# A nanobody interface on a salivary secreted peptide from Schizophora

The nanobody covers a surface of the Schizophora salivary secreted peptide where a glycine-rich loop runs into a strand bearing an aspartate and two tyrosines. Neighboring strands and a loop with an exposed arginine complete the site. All structures here are predicted, and every outcome is computed from them rather than measured.

Target sequence: MYLCSVVLLLLSTTYSINGLSGSGGEGNDYTYGSKATTDTLIARETITKSKMMLQTVTKTYTLTQAGTAKTITYIQITDLKRMRGASAEITSGGVGSTTVTIKFTSARGAGIKSQVEIWGST

Starting nanobody sequence: QLQLVESGGGLVQAGGSMRLSCAASGFTSVNSYGWHRQAPGKQRELVAKIAGYVIVEDDSVKGRFTISRDNTKNTVYLQMNSLKVEDTAVYYCAATVYSGGYSRRYWGQGTQVTVSS

A model of the two together, with the target as the first chain:
Amino acid sequence: MYLCSVVLLLLSTTYSINGLSGSGGEGNDYTYGSKATTDTLIARETITKSKMMLQTVTKTYTLTQAGTAKTITYIQITDLKRMRGASAEITSGGVGSTTVTIKFTSARGAGIKSQVEIWGST
Amino acid sequence: QLQLVESGGGLVQAGGSMRLSCAASGFTSVNSYGWHRQAPGKQRELVAKIAGYVIVEDDSVKGRFTISRDNTKNTVYLQMNSLKVEDTAVYYCAATVYSGGYSRRYWGQGTQVTVSS
């Protein structure tokens, strides 16, 4: 004689709504242009700025090329923070130019730690 | 509809290995894919990500975990070797999309990884 016990398993799932209403503005990584196998590295820099309590901080990076400047073909901006990474914006130049200026803006109360990698061709 | 579906989690002995998979669907352009983890009582933190050609790994997993992607399958992997009890967490796949001046991050449901001593 067997008694069957029915266990009601209540599944509660917390969905983050997929799509445009997600956690926008986090984990800011940016890719511009395309890197060809024949391109050469122009610059690889780590951009840092310490946090300020209850404030955003900003930092500007400008590429300077010595000698014969290469035309920029590819820019990768990669957030290196574990959380609350900075956003970035190209304010002048970029792909197709020989220079670029990038403004980084932190989350409130967070710092900046991002890598800029720039490749180009002659 | 944009979706990220994790698989491959479970129970593993310390020193063991495990491979997590994340199937991405509906994404036409992705700036980065990543794995994050959240242990009980802690904040969700980045474990590893691929952004363009750049791989970023947290120092706590460097040399032990490897992120990779298969563009033909739209799948991202996390190979976890030499697992430690402190690696126990819920692991989340993430995709970050930047379009029209805005950044959006999409998350999977998470998969539990439990490392027993």
């Amino acid at each position: 004689m067997y008694l069957c016990s029915v266990v009601l398993l209540l599944l509660s799932t917390t969905y983050s709504i997929n799509g445009l209403s997600g956690s926008g503005g986090e984990g800011n990584d940016y890719t511009y242009g395309s890197k060809a196998t024949t391109d050469t590295l122009i610059a690889r820099e780590t951009i840092t700025k310490s946090k300020m309590m209850l404030q955003t901080v900003t930092k500007t990076y400008t590429l300077t090329q010595a000698g014969t400047a290469k035309t920029i073909t590819y820019i990768q901006i990669t957030d290196l923070k574990r959380m609350r990474g900075a956003s970035a914006e190209i304010t002048s130049g970029g792909v197709g130019s020989t220079t670029v200026t990038i403004k980084f803006t932190s989350a409130r109360g967070a710092g900046i730690k991002s890598q800029v990698e720039i490749w180009g061709s002659t | 509809q944009l979706q990220l579906v994790e698989s491959g989690g479970g129970l593993v002995q310390a020193g063991g290995s495990m491979r997590l998979s994340c199937a991405a669907s509906g994404f036409t352009s992705v700036n980065s894919y990543g794995w994050h983890r959240q242990a009980p009582g802690k904040q969700r933190e980045l474990v590893a990500k691929i952004a363009g050609y750049v791989i970023v790994e947290d120092d706590s997993v460097k040399g032990r975990f490897t992120i990779s992607r298969d563009n033909t399958k739209n799948t991202v992997y996390l190979q976890m070797n030499s697992l430690k009890v402190e690696d126990t967490a819920v692991y989340y796949c993430a995709a970050t999309v930047y379009s029209g001046g805005y950044s959006r991050r999409y998350w999977g449901q998470g998969t539990q990884v439990t490392v027993s001593s």

Numbering is sequential along each chain, not by an antibody scheme. All mutations are in the binder, and each design is made from, and compared with, the best design so far.

## The strand face and its aromatic edge

The first design carries K49H+G52I, both in CDR2. Binder Lys49 lies against target Asp29, forms a salt bridge with it and hydrogen-bonds to the backbone of target Asp79, while Gly52 only grazes target Tyr74 and Gln76. The pair is strongly disfavored by the calculation. No reliable binding arrangement emerges. Loss of the lysine's charge and reach is a plausible cause, although the added bulk at position 52 may contribute.

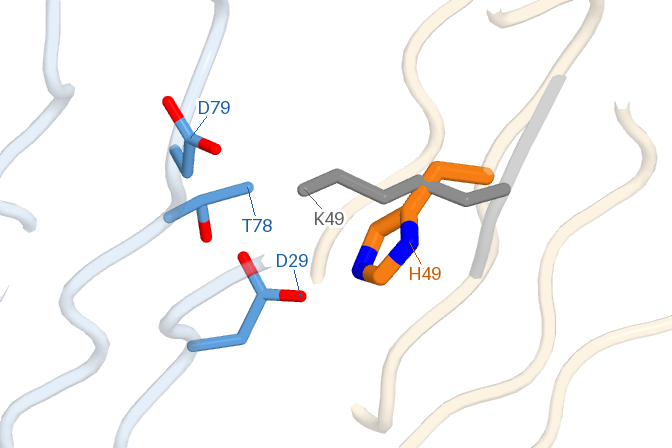
K49H, laid onto the earlier design's pose, with the old side chain in gray, the new one in orange and target Asp29, Thr78 and Asp79 in blue. These views use one predicted model apiece and draw its polar contacts as dashes; a bond that most other predictions lack is treated as absent in the text.

Y98L changes a CDR3 tyrosine that rests against target Tyr30. It is predicted to be highly beneficial and is carried forward. Leu98 contacts target Tyr32, and binder Ser103 gains a main-chain hydrogen bond with target Gly27. At the binder's N terminus, Gln1 meets target Leu20 and the backbone of Leu4 bonds to target Ser21. The smaller hydrophobic side chain may let CDR3 settle more closely along the target.

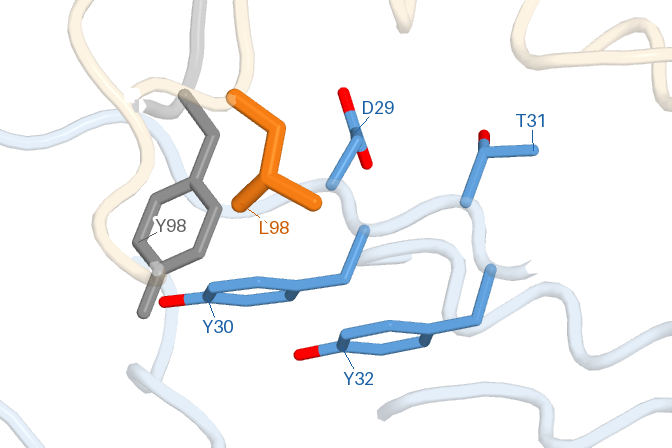
Y98L beside target Asp29, Tyr30, Thr31 and Tyr32.

V54S puts a small polar residue in place of a CDR2 valine that touches target Thr78. The mutation is predicted to be neutral, and valine is retained. Ser54 only brushes target Gln115 and Glu117, and binder Gln1 leaves target Leu20, suggesting that neither lost contact contributes much.

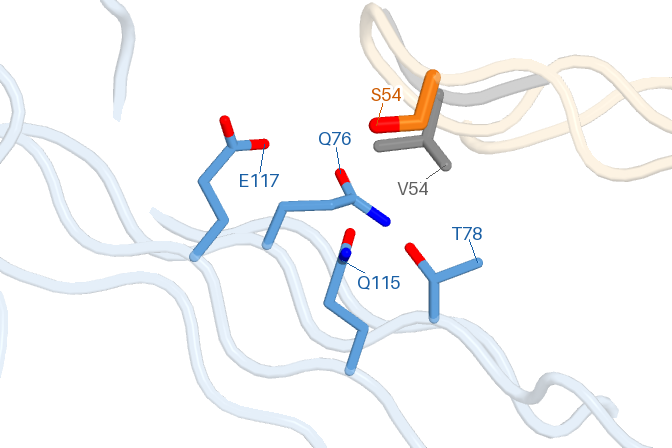
V54S with target Gln76, Thr78, Gln115 and Glu117.

K49R+G52H alters the lysine that links target Asp29 and Asp79, along with the glycine near target Tyr74 and Gln76. This design is expected to hurt binding severely, and the nanobody cannot be placed with confidence. Positive charge at position 49 is therefore not enough in this combination. The broader guanidinium group may fit poorly, or position 52 may not accommodate a ring.

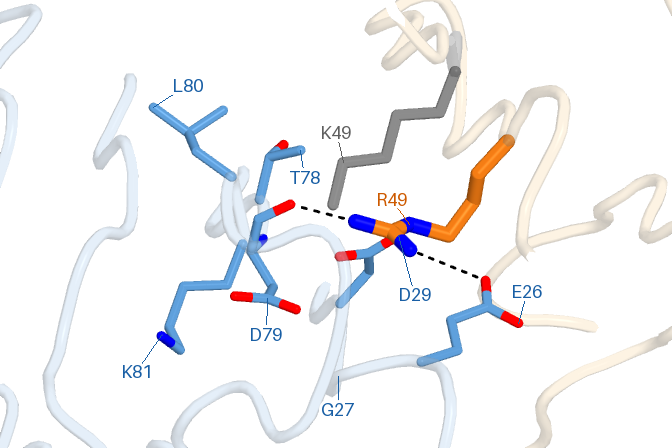
K49R among target residues including Glu26, Asp29, Thr78 and Asp79.

## The glycine-rich loop and the adjoining strand

In V30A+R105T, the CDR1 valine has no persistent target contact. Arg105 of CDR3 pairs its backbone with target Gly24 and Gly25, lies over Gly27 and hydrogen-bonds to Asn28. The calculation favors the pair, which gives the new best design so far. Ala30 also stays clear of the target, and Thr105 keeps only the backbone pairing. Binder Leu98 adds a contact with target Tyr30 and Trp107 meets target Gly24, while Gln1 and Ala51 lose target Leu20 and Thr78, respectively. The arginine's extra contacts appear dispensable here, but the gain cannot be assigned to either mutation.

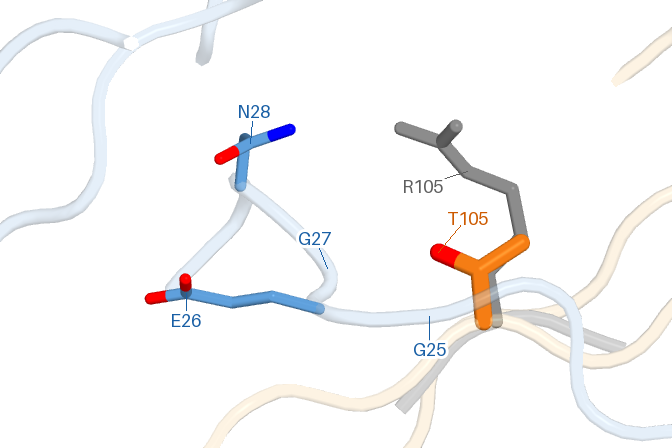
R105T alongside target Gly25, Glu26, Gly27 and Asn28.

S32Y replaces a CDR1 serine that sits against target Asp29 and hydrogen-bonds to it. The prediction is strongly deleterious, with no dependable model of the complex. Tyrosine retains a hydroxyl but carries it much farther from the backbone, so the ring probably crowds the aspartate without restoring the bond.

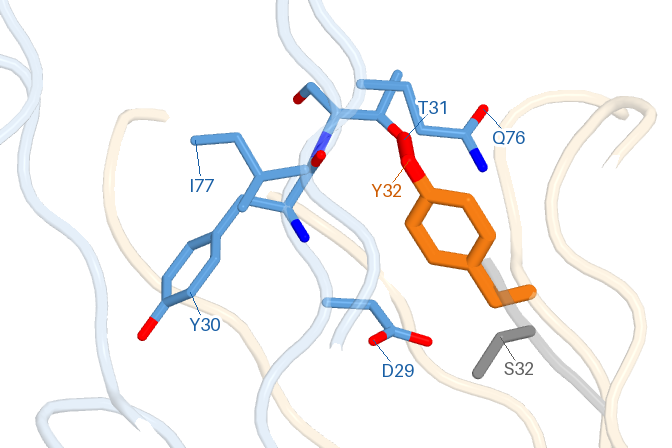
S32Y near target Asp29, Tyr30, Thr31, Gln76 and Ile77.

V56L+S103M spans two loops. Val56 of CDR2 lightly touches target Thr78, Asp79 and Leu80. Ser103 of CDR3 nestles against target Gly27 and Tyr30, with hydrogen bonds to the backbones of Gly27 and Asp29. The calculation heavily disfavors this design and leaves its binding mode unresolved. Methionine lacks the serine hydroxyl and needs more room, which could disturb this close approach, though an effect of Leu56 cannot be excluded.

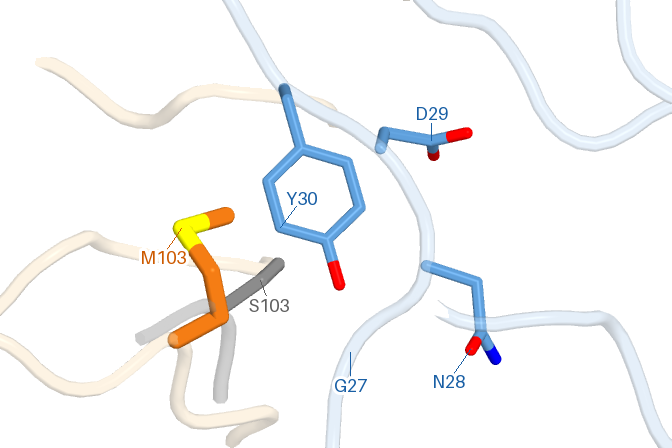
S103M, laid onto the earlier design's pose, with target Gly27, Asn28, Asp29 and Tyr30.

S32R+Y53F changes the serine bonded to target Asp29 and a CDR2 tyrosine that leans on target Lys35 and Tyr74. Together they are expected to hurt greatly, and no well-defined pose results. Arginine could in principle pair with an aspartate, but binder Lys49 already does so and space may be limited. That reading agrees with S32Y, although removal of the Tyr53 hydroxyl is not tested separately.

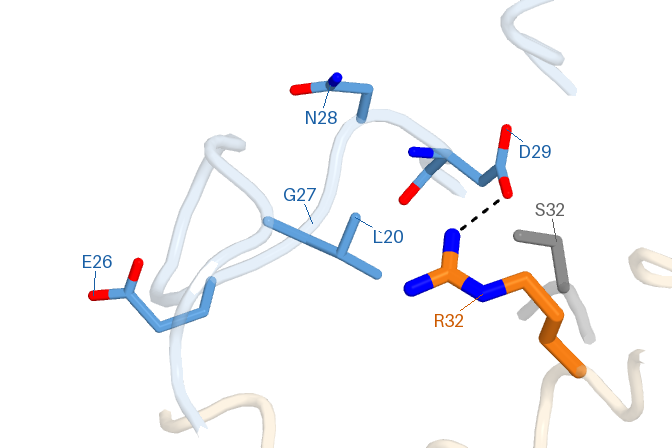
S32R with target Leu20, Glu26, Gly27, Asn28 and Asp29.

T96H mutates a CDR3 threonine in marginal contact with target Gly27 and Asp29. It is predicted to be markedly deleterious. His96 touches and hydrogen-bonds to target Asn28, but the nanobody shifts: Leu98 leaves target Tyr32, and Ser103 loses both its packing and its backbone bond with target Gly27. The larger ring seems to gain a local interaction by displacing the rest of CDR3.

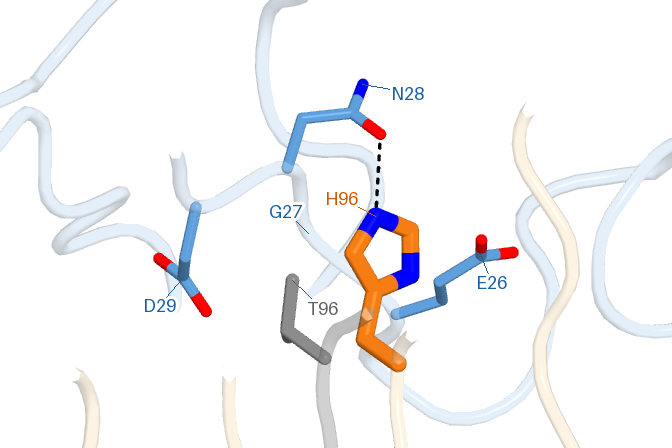
T96H next to target Glu26, Gly27, Asn28 and Asp29.

K49D reverses the charge of the lysine that engages target Asp29 and the Asp79 backbone. The calculation disfavors it by a wide margin and finds no convincing placement for the binder. This single mutation isolates position 49. A short carboxylate can replace neither the salt bridge nor the hydrogen-bond donor, and it probably repels target Asp29.

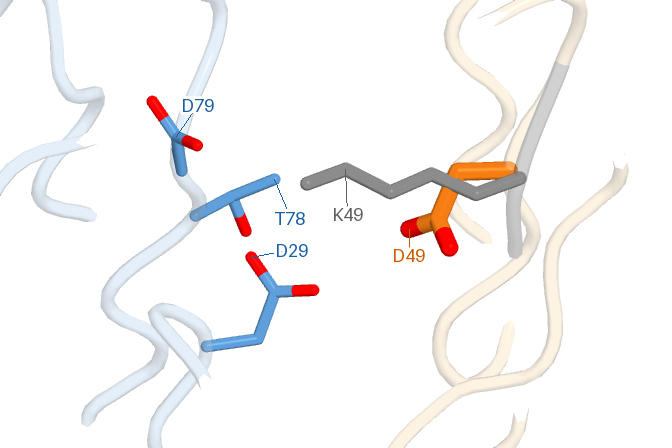
K49D, laid onto the earlier design's pose, with target Asp29, Thr78 and Asp79.

S103T+R104Y alters adjacent CDR3 residues, the serine fitted against target Gly27, Asp29 and Tyr30 and an arginine hydrogen-bonded to target Ser23. A large deleterious effect is predicted. In the shifted complex, Thr103 only skims target Tyr30 and Tyr104 finds no stable partner. Binder Thr105 loses its backbone pairing with target Gly24 and Gly25, and Leu98 loses target Tyr32. Either branching at position 103 or the ring at 104 could push CDR3 out of alignment with the target loop.

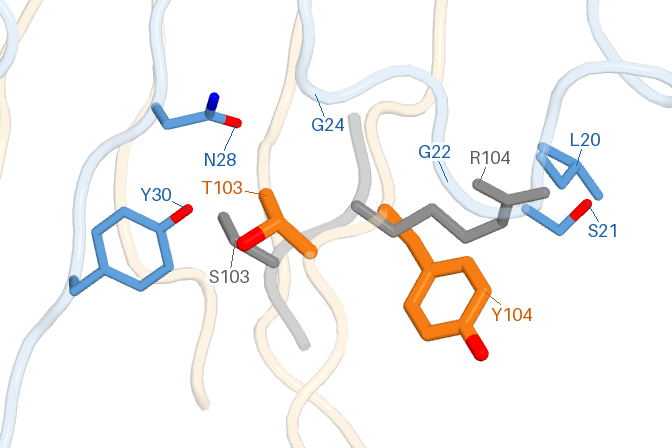
S103T+R104Y, with the old binder laid onto the new pose, near target residues including Gly22, Gly24, Asn28 and Tyr30.

## The two target loops and the strand between them

D58T+T105R removes a CDR2 aspartate that forms a salt bridge with target Arg82, and restores arginine where Thr105 pairs with the backbone of target Gly24 and Gly25. The combination is expected to help and becomes the best design so far. Thr58 scarcely reaches target Arg82. Arg105 keeps the backbone pairing and recovers the contacts with target Gly27 and Asn28, and binder Ala51 again meets target Thr78. These gains may outweigh the lost salt bridge, but neither mutation is isolated. Because both directions of the exchange at position 105 occur in favored pairs, neither threonine nor arginine is shown to be superior.

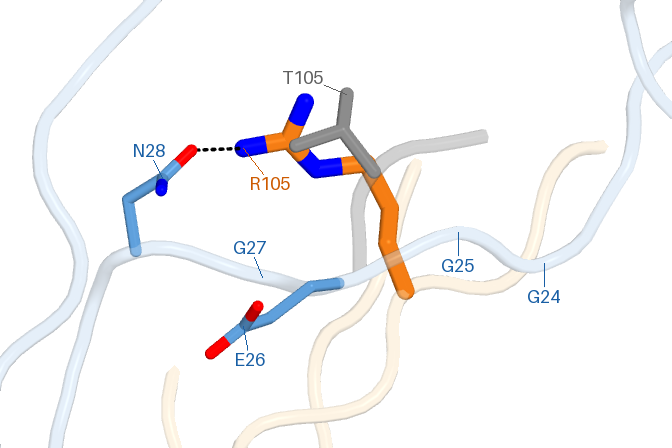
T105R along the target segment from Gly24 to Asn28.

S32R+R105S replaces the serine at target Asp29 and the arginine that runs along target Gly24, Gly25, Gly27 and Asn28. This design is strongly disfavored by the calculation, and its docking is uncertain. Every large replacement of binder Ser32 has had this result, which points to crowding there, though Ser105 may add to the penalty.

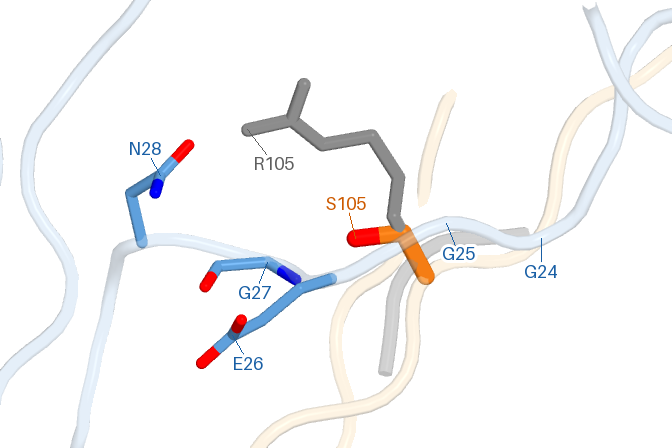
R105S, laid onto the earlier design's pose, beside target Gly24 through Asn28.

N31D converts a CDR1 amide to a carboxylate of similar size. The asparagine hydrogen-bonds to the backbone of target Asp29 and rests on target Thr31. The mutation is expected to hurt substantially. Asp31 still contacts target Thr31, but now bonds to that residue's backbone instead of the backbone of Asp29. So small a rearrangement hardly explains the size of the effect. Loss of the amide donor and a new negative charge near target Asp29 are possible causes.

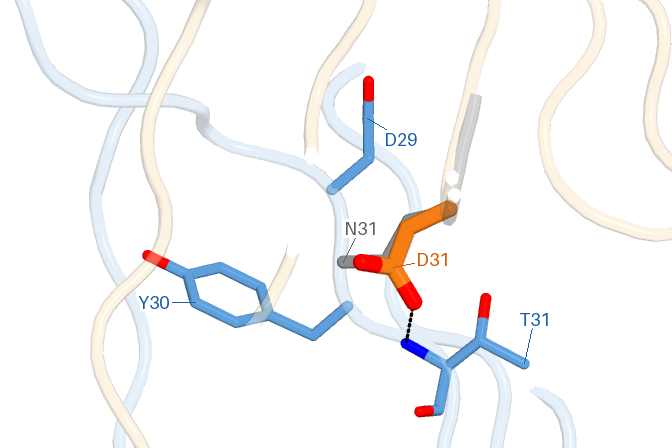
N31D with target Asp29, Tyr30 and Thr31.

T58Q+Y106V changes the threonine at the fringe of target Arg82 and a CDR3 tyrosine that has no lasting target contact in the best design so far. The pair is predicted to be deleterious, though less so than N31D. Gln58 packs against target Arg82, and the pose moves so that binder Ser103 and Arg105 engage target Glu26. Meanwhile, binder Asn31 loses target Asp29 and Thr31, and Leu98 loses target Tyr30. The new loop contacts apparently do not compensate for those given up on the strand, and either mutation could drive the movement.

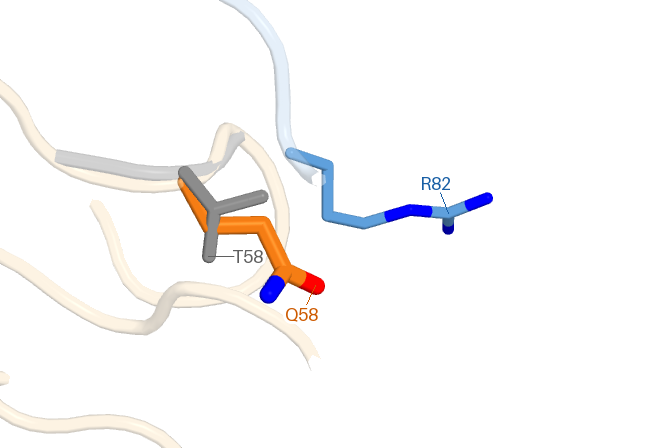
T58Q and target Arg82, with the old binder laid onto the new pose.

K49E places glutamate at the site of the lysine bonded to target Asp29 and Asp79. The calculation strongly disfavors it. The nanobody adopts a different pose altogether, with Glu49 against target Thr13. As with K49D, an acid facing target Asp29 is probably incompatible with the original arrangement, and the extra methylene offers no rescue.

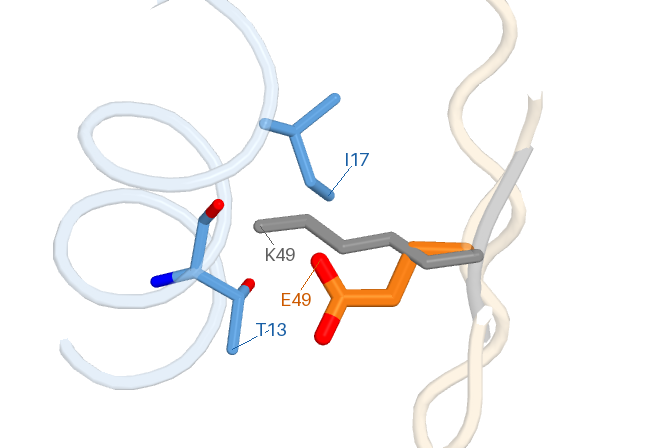
K49E near target Thr13 and Ile17, with the old binder laid onto the new pose.

R105N alone replaces the arginine that pairs with target Gly24 and Gly25 and also contacts Gly27 and Asn28. The predicted effect is severely deleterious. Asn105 loses the backbone pairing and makes only glancing contact with target Glu26 and Gly27, although binder Asn31 gains packing against target Asp29. Shortening the side chain is an insufficient explanation, since threonine preserves the pairing. Asparagine's lower preference for an extended backbone may be the difference.

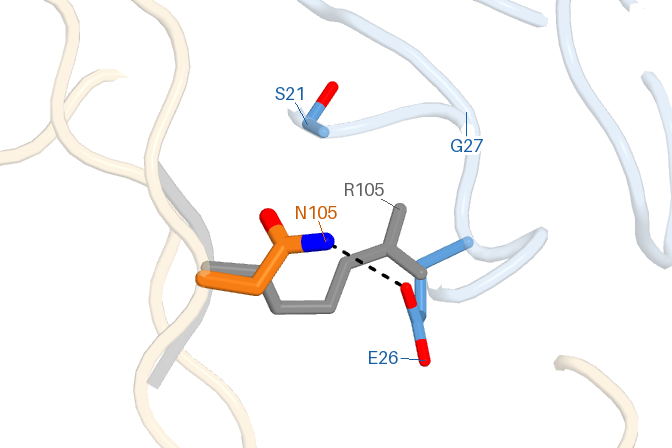
R105N with target Ser21, Glu26 and Gly27, the old binder laid onto the new pose.

## The nonpolar contacts of CDR2 and CDR3

V56K+L98V affects a CDR2 valine that now lies against target Leu80 and the CDR3 leucine that contacts target Tyr30 and Tyr32. The design is expected to hurt binding considerably and yields no trustworthy pose. Lysine brings charge to a nonpolar contact, and valine may be too short to reach both tyrosines. Either could account for the result.

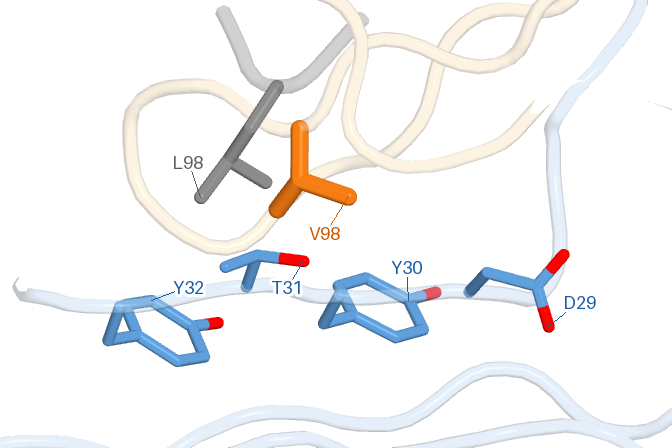
L98V, laid onto the earlier design's pose, with target Asp29, Tyr30, Thr31 and Tyr32.

G52Y+L98G adds a ring to the glycine bordering target Tyr74 and Gln76, and removes the side chain that meets target Tyr30 and Tyr32. The calculation sharply disfavors the pair. The binder shifts, with Tyr52 on target Lys35 and Gly98 lacking any consistent contact. Binder Asn31 and Thr96 gain packing on target Asp29, and Asn31 bonds to target Thr31, but Ala51 loses target Asp29 and Thr78 and Tyr53 loses target Tyr74. Loss of the leucine's packing and displacement of CDR2 may both contribute.

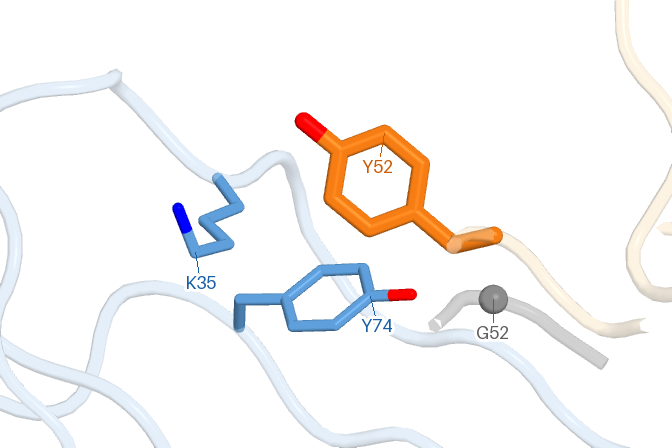
G52Y beside target Lys35 and Tyr74, with the old binder laid onto the new pose.

## The interface as a whole

The best design overall is the one produced by D58T+T105R. It differs from the starting nanobody by V30A+D58T+Y98L, position 105 having returned to arginine. The calculation strongly favors it over the start, and its interface is predicted with confidence.

Final nanobody sequence: QLQLVESGGGLVQAGGSMRLSCAASGFTSANSYGWHRQAPGKQRELVAKIAGYVIVETDSVKGRFTISRDNTKNTVYLQMNSLKVEDTAVYYCAATVLSGGYSRRYWGQGTQVTVSS

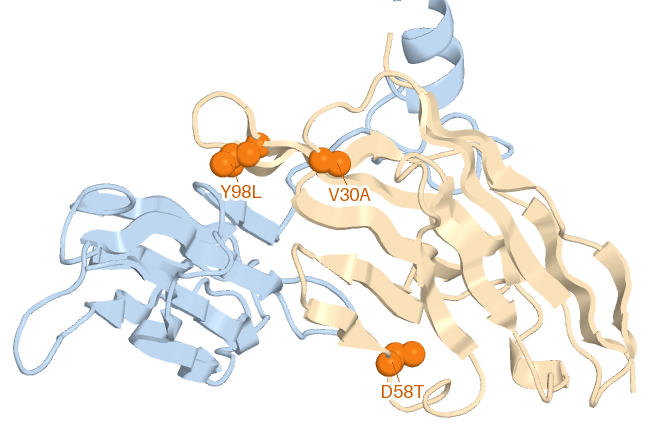
The whole final complex, with the target in pale blue, the binder in pale orange and the side chains that differ from the start as orange spheres.

The predictions favor a binder organized around target Asp29. Lysine at binder position 49 supplies the salt bridge, a small serine at 32 supplies a close hydrogen bond, and a neutral asparagine at 31 bonds to the aspartate's backbone. At target Tyr30 and Tyr32, leucine is favored over tyrosine at binder position 98, the only gain traced to a single mutation. Smaller residues there appear only in disfavored pairs.

Along the target's glycine-rich loop, the favored designs pair backbone to backbone through CDR3, with serine at 103 and arginine or threonine at 105. On the other side, binder framework residues Glu45 and Leu46 hold target Arg82, so an acid at 58 appears optional. Binder Tyr53 and Val56 provide packing, and position 54 tolerates serine as well as valine.

The predictions argue against acids at binder positions 31 and 49, bulky residues at 32, histidine at 96 and asparagine at 105. Enlarging Gly52 or Ser103 also looks unfavorable, though that evidence comes only from paired mutations. A new local contact is not expected to help when it pulls the binder away from the target strand running from Asp29 to Tyr32.